Side-chain changes in a nanobody against a cyanobacterial KH domain-containing protein

The target was a KH domain-containing protein from Cyanophyceae.

Target sequence: MPDYATLTRLLIEPLVEDPASLHIDLEATCGGGRIWVRVSFDNQDKGRVFGRGGRTLTAIRQILISSALMVGQRLNVEVHNPMARPDHPSRRGDWA

Starting nanobody, numbered sequentially along the chain: EVQLVESGGGLVQAGGSLRLSCVASGITLAGKFVAWYRQPPGNERDWVATIVKTHTFYADSVKGRFTVSRDNAKNTLYLQMNSLEPEDTATYYCWDAKDDIWGQGTLVTVSS

The two are predicted to dock like this:
Amino acid sequence: MPDYATLTRLLIEPLVEDPASLHIDLEATCGGGRIWVRVSFDNQDKGRVFGRGGRTLTAIRQILISSALMVGQRLNVEVHNPMARPDHPSRRGDWA
Amino acid sequence: EVQLVESGGGLVQAGGSLRLSCVASGITLAGKFVAWYRQPPGNERDWVATIVKTHTFYADSVKGRFTVSRDNAKNTLYLQMNSLEPEDTATYYCWDAKDDIWGQGTLVTVSS
């Protein structure tokens, strides 16, 4: 099976200033049929990782999803938002 | 200033081959996340291929026909396109993800 943590690091690490700030967490659900890739990095790199109009993150998602589909898995990429929305209860969807 | 310049586009018959080049100046491409996109007439830009370090990734529609590569000494990204089909007709762009820099594009027309 693809090593999604290594692949995600390969794709995002060139975009961040400090590789040590890049954290990747994997969760498998649905008996291993669905993979959750959770990524966090220094907030200063948000613009570079997302890109204009989210284009860069979309490119990364496409590669990861395509790799998962090759082995019959579905994959989601979530970017951890270091700032919660303190003025309203938020869904756990504050992840990008 | 950072610049990407594509070349190598042209008219080719179905089944033919073309090699596109993207020469970078103002940045070094080695190790970077760089990609080819294409924009068919009247459509949005579609991802074609990506290279990061030595790893390559391809859209399903081009797997086995297209090869992306990089010559670090020439600071140049390549796209070798084989077994071309009319559906490959598009303007091809290279893209540097970190800086979000595009080239001007090079037109590829595949005739039946």

All structures and binding outcomes described here were computed, and none was measured in an experiment.

The first mutant, F33I+V52E, changed two binder residues: F33 in CDR1, which lay against target L11 and I60, and V52 in CDR2, which touched target L10. The predicted interface was much less stable than that of the starting design. No reliable pose emerged. Losing a ring and placing a charge beside a leucine could both have contributed.

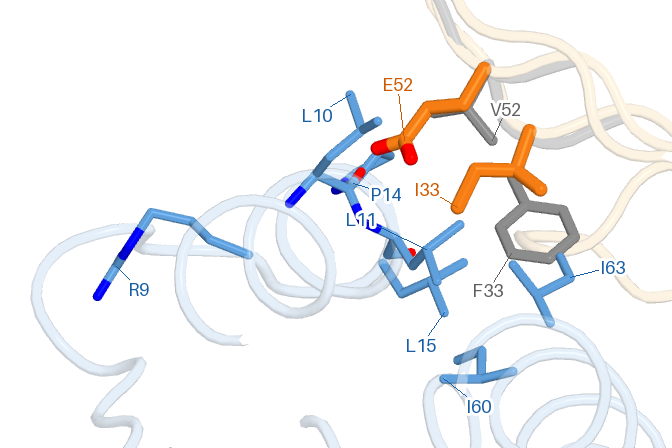
F33I+V52E overlaid on the starting pose, with old side chains in gray, new ones in orange and target residues, including L10, L11 and I60, in blue. Dashes in these pictures mark polar contacts in a single prediction; a bond that most other predictions lack is treated as absent in the text.

F57L replaced a CDR2 ring that rested on target helix residues L7, L11 and I63. The mutant was predicted to bind less tightly than the starting design, which remained the current lead. Its placement was uncertain, but leucine may cover too little of this nonpolar patch.

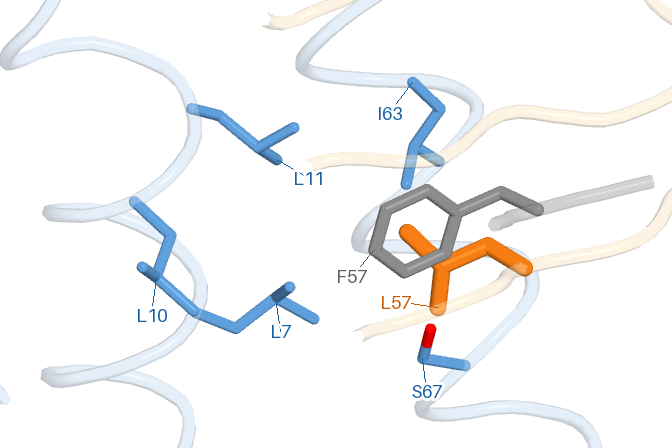
F57L with target L7, L11 and I63.

F57M put a flexible side chain in place of the same ring. This pushed predicted binding sharply downward, and the model could not settle on a pose. Methionine is hydrophobic but lacks a rigid, flat face, which may matter here.

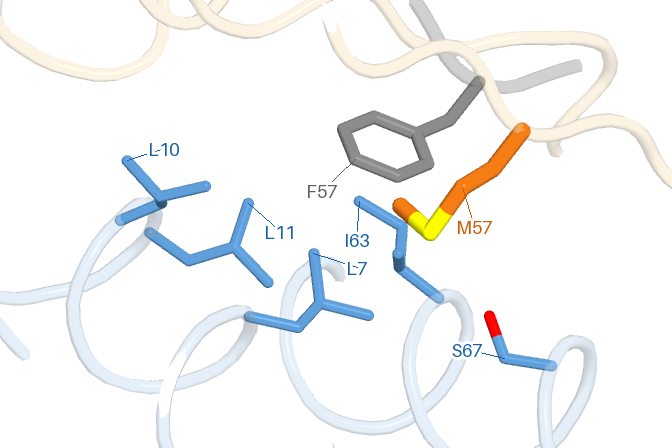
F57M with target L7, L11 and I63.

F57V shortened the side chain facing target L7, L11 and I63. The modelled interface was less stable than the current lead's, with no dependable geometry. Valine was probably too short to span all three residues.

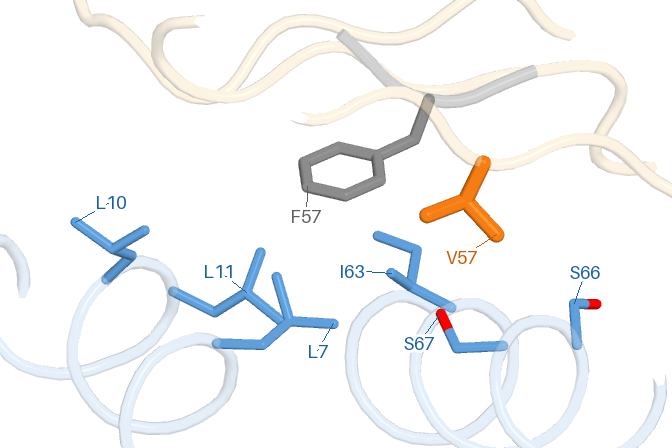
F57V with target L7, L11 and I63.

V52I added one carbon to the binder residue touching target L10. The complex was predicted to bind less tightly than the current lead. No trustworthy contacts were available to explain this, although room beside L10 may be limited.

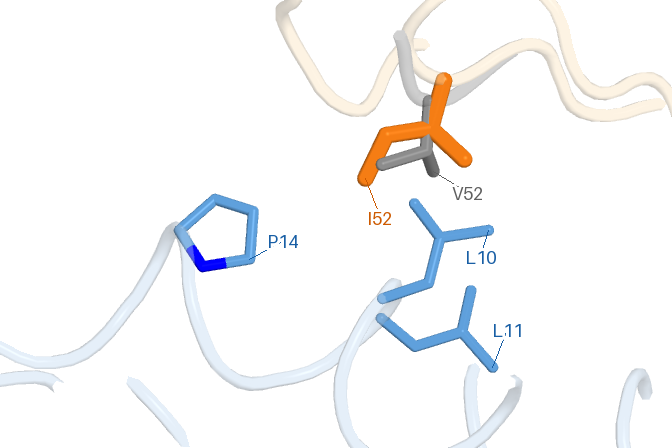
V52I with target L10, L11 and P14.

F33I, now made alone, removed the CDR1 ring from target L11 and I60. It lowered predicted binding and left the pose unresolved. The ring therefore appeared to matter in itself, while the larger loss in F33I+V52E suggested a further cost from the glutamate.

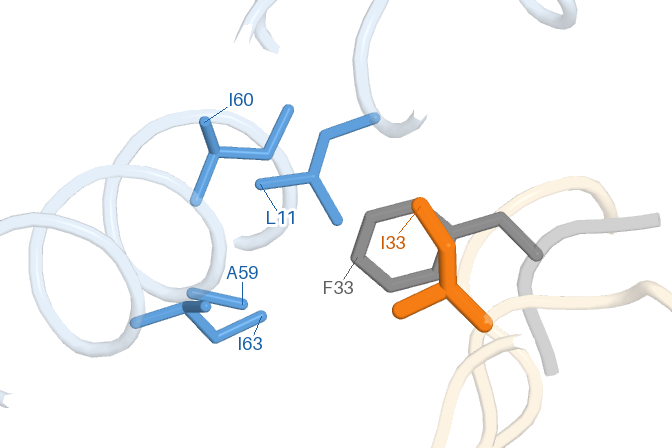
F33I with target L11, I60 and I63.

F57W enlarged the ring lying on target L7, L11 and I63. The predicted interface was less stable, and the binder could not be placed reliably. Aromatic character was evidently not enough, perhaps because the indole was too bulky.

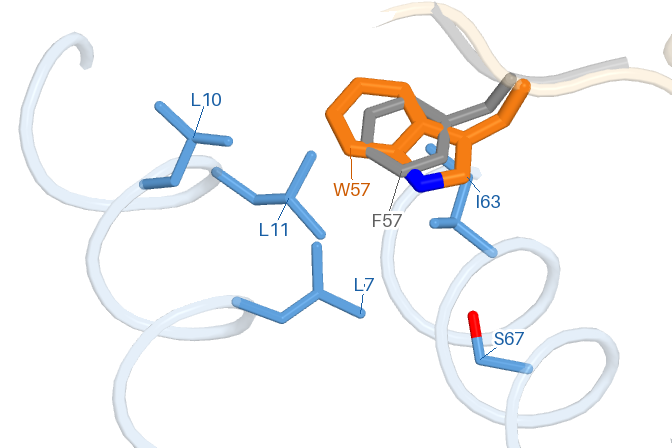
F57W with target L7, L11 and I63.

F57I offered the same three target residues a β-branched side chain. The mutant was predicted to bind far less tightly than the current lead, again without a credible pose. All five replacements had lost ground, suggesting that the patch suits phenylalanine's particular size and shape. Why isoleucine and methionine fared worst was unclear.

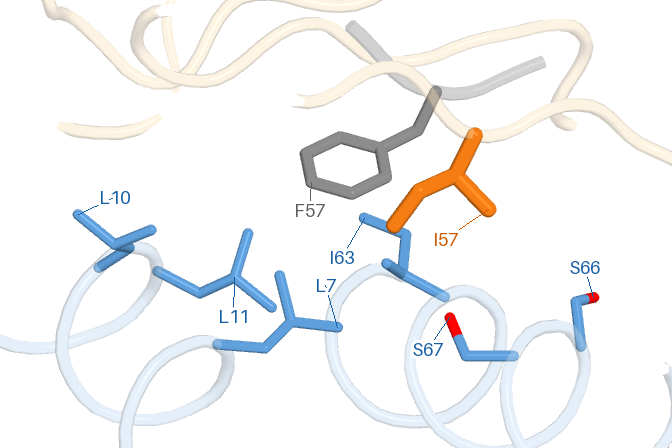
F57I with target L7, L11 and I63.

F33K+V52D introduced charges at the binder positions that touched target L11 and I60 and target L10, respectively. Predicted binding fell steeply, and no pose was well defined. Burying charges against aliphatic side chains costs hydration and probably hurt, though the two changes could not be separated.

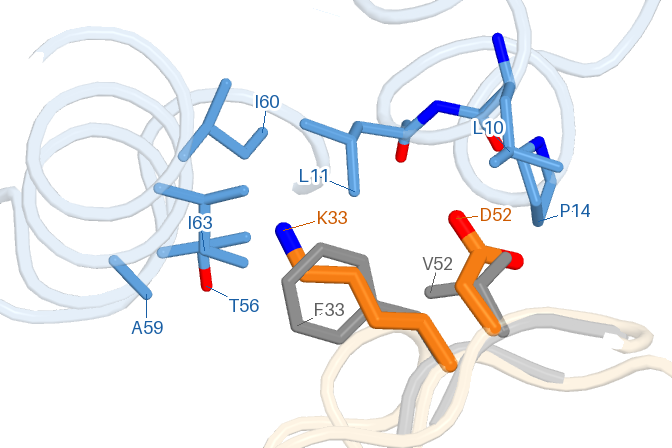
F33K+V52D overlaid on the current lead's pose, with target L10, L11 and I60.

T50F replaced a small CDR2 residue that touched target I63. The predicted interface was more stable, and the mutant became the current lead. F50 reached both A59 and I63 of the target, and binder W47 also met A59. Binder F33 traded target I60 for P14 and L15, while binder W95 lost target R55 and A59. The new ring probably covered nonpolar helix surface that threonine had left exposed.

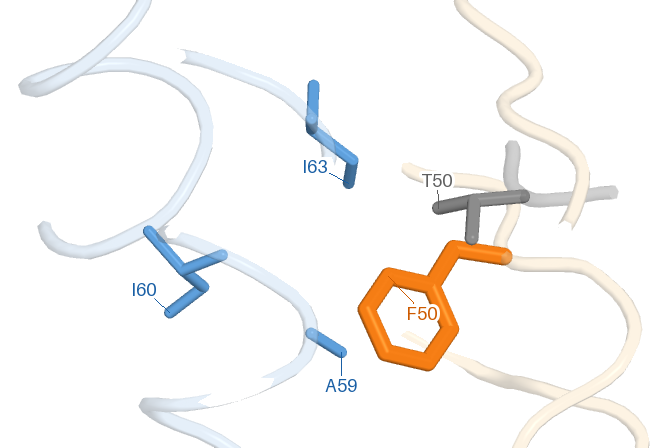
T50F with target A59, I60 and I63.

V34L+K98Y combined a change at CDR1 residue V34, which had no consistent target contact, with one at CDR3 residue K98, which only grazed target P14, L15, V16, E17 and R48. The complex was predicted to bind more tightly than the current lead, and both changes were carried forward. The pose shifted, with Y98 lying against target P14 and L15 and hydrogen bonding to the backbone of L11. Binder F33 moved from target P14 and L15 to A59 and I63, binder V52 gained target L11, and binder W47 lost A59. Tyrosine may have helped by adding nonpolar surface and removing a positive charge near target R48. However, neither change was tested alone, and L34 could have acted indirectly despite still lacking a steady contact.

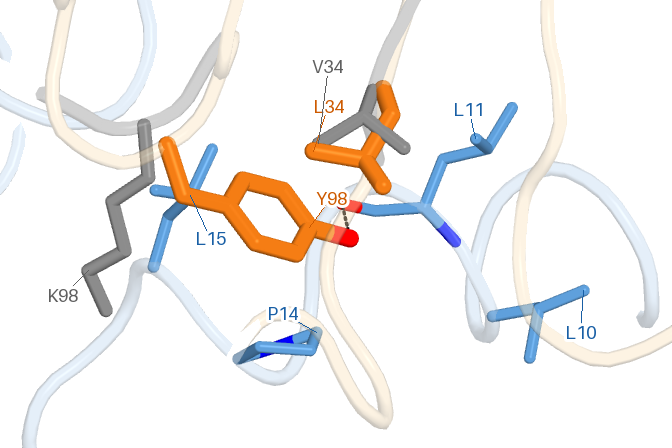
V34L+K98Y with target L11, P14 and L15, the previous binder overlaid on the mutant's pose.

F33Y+D100I altered binder F33, by then against target L11, A59, I60 and I63, and CDR3 residue D100, which lightly brushed target R52 and R55. The pair drove predicted binding far downward and gave no reliable pose. A hydroxyl in a nonpolar site, the loss of an acid near two arginines, or both could have been responsible.

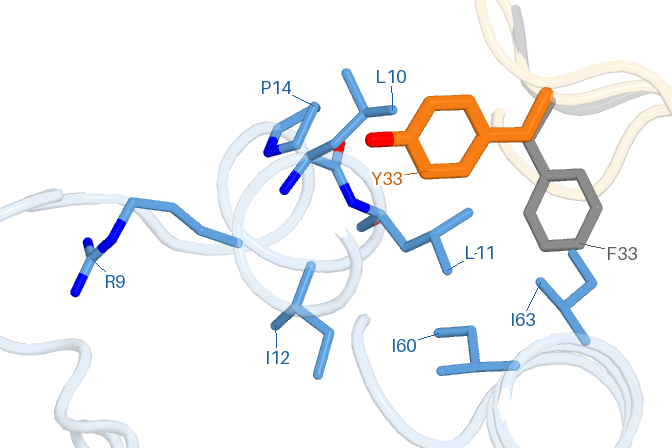
F33Y from the double mutant, overlaid on the current lead's pose, with target L11, I60 and I63.

F33M+D100V changed the same two binder residues, one on the target's nonpolar patch and one near its arginines. The modelled interface was much less stable, and its geometry was undetermined. This mutant also gave up both the phenylalanine and the acid, so neither loss could be singled out.

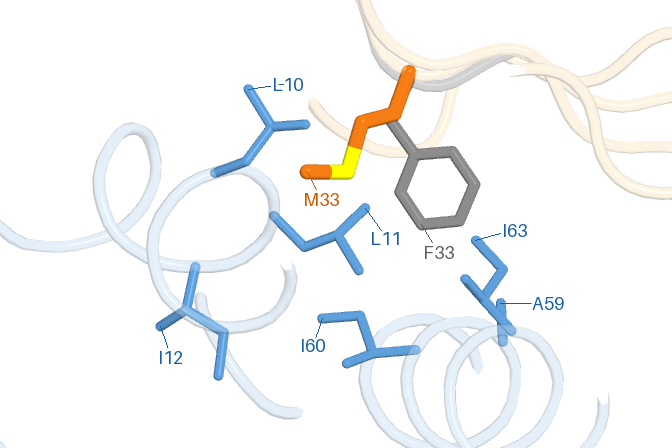
F33M from the double mutant, overlaid on the current lead's pose, with target L11, A59, I60 and I63.

W95T removed a large CDR3 side chain that lay against target R55 and A59. The mutant was predicted to bind far more tightly and became the current lead. T95 had no steady contact with the target, but the pose shifted and binder framework residue Y37 met target R55. Binder F33 returned from target A59 and I63 to P14 and L15, and binder V52 lost target L11. Despite its contacts, the tryptophan had probably obstructed a better seating of the nanobody.

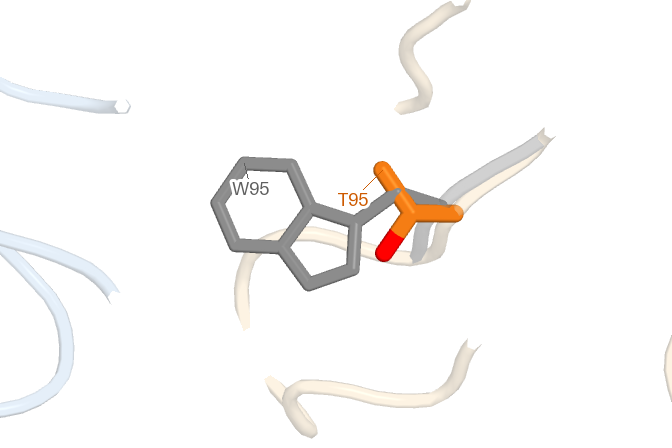
W95T, the previous binder overlaid on the mutant's pose, with no target residue near enough to be drawn.

F33S+Y98D replaced two binder rings: F33, on target L11, P14 and L15, and Y98, now on target L15 and R48. Predicted binding dropped sharply. S33 only skimmed P14 and L15, while D98 formed a salt bridge and a backbone hydrogen bond with R48. Binder F50 traded target A59 for L11, and binder W102 gained target R55. The new polar contacts apparently could not make up for the lost ring surfaces.

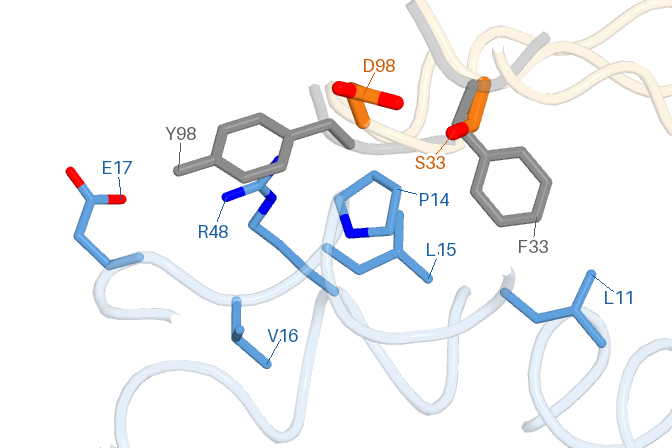
F33S+Y98D with target L11, P14, L15 and R48.

Y98D alone removed the tyrosine from target L15 and R48 while keeping binder F33. The predicted interface was much less stable than the current lead's, and no pose could be trusted. This change was thus enough for a large loss, plausibly because aspartate cannot cover L15.

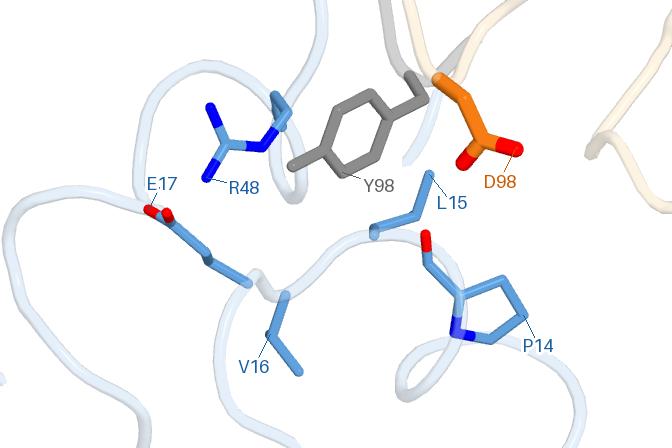
Y98D overlaid on the current lead's pose, with target L15, E17 and R48.

F50K+Y98F put a charge in place of the binder ring on target A59 and I63, and removed the hydroxyl from the ring on target L15 and R48. The complex was predicted to bind far less tightly, with no dependable pose. Lysine on a nonpolar surface seemed the likelier cause, but a role for the hydroxyl could not be excluded.

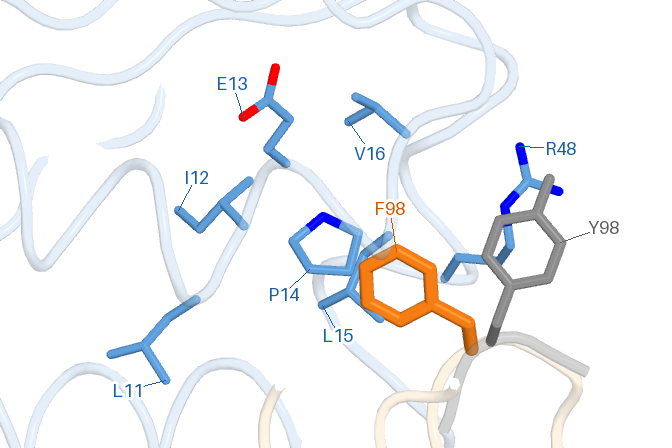
Y98F from the double mutant, overlaid on the current lead's pose, with target P14, L15 and R48.

D100P replaced the binder aspartate, which in the current lead formed a salt bridge with target R52. It pushed predicted binding steeply downward and left the placement uncertain. Proline removes the charge and constrains the CDR3 backbone, and either effect could explain the loss.

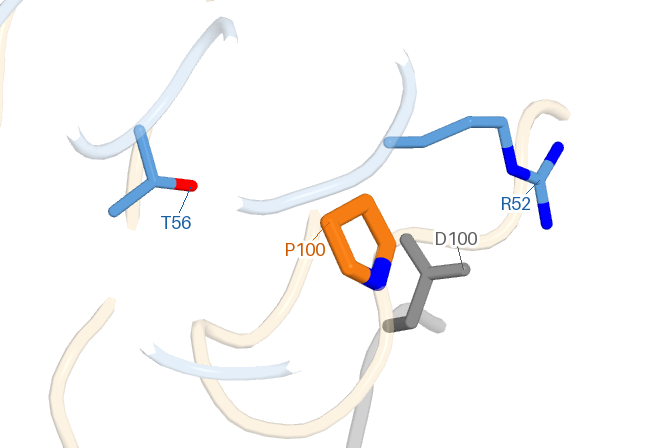
D100P overlaid on the current lead's pose, with target R52 and T56.

The best design overall was V34L+T50F+W95T+K98Y. It was predicted to bind far better than the starting nanobody, and its interface was modelled with confidence.

Final sequence: EVQLVESGGGLVQAGGSLRLSCVASGITLAGKFLAWYRQPPGNERDWVAFIVKTHTFYADSVKGRFTVSRDNAKNTLYLQMNSLEPEDTATYYCTDAYDDIWGQGTLVTVSS

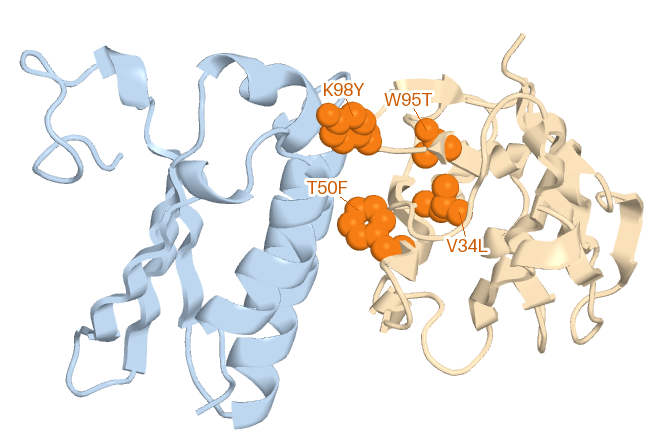
The final complex, with the target in pale blue, the binder in pale orange and the changed side chains as orange spheres.

For this target, the predictions favored aromatic side chains over a nonpolar, largely helical surface. Phenylalanine was preferred at binder position 33 (on target L11, P14 and L15), at 50 (on A59 and I63, alongside binder W47) and at 57 (on L7, L10, L11 and I63). Tyrosine suited binder position 98, against target L15 and R48, and valine suited 52, which shared target L10 with binder H55. Position 95 did better with a small threonine than with tryptophan.

Polar contacts completed the modelled interface. Binder D100 paired with target R52, and every mutant lacking it fared much worse. Binder Y37 hydrogen bonded to the backbone of target R55 and binder D60 to target S66, while binder R45 lay against R55 despite their like charges, though none of these three was varied. The predictions argued against charges on the nonpolar surface, other hydrophobic residues in place of binder F33 or F57, extra bulk at 52, proline at 100, and trading the ring at 98 for a salt bridge.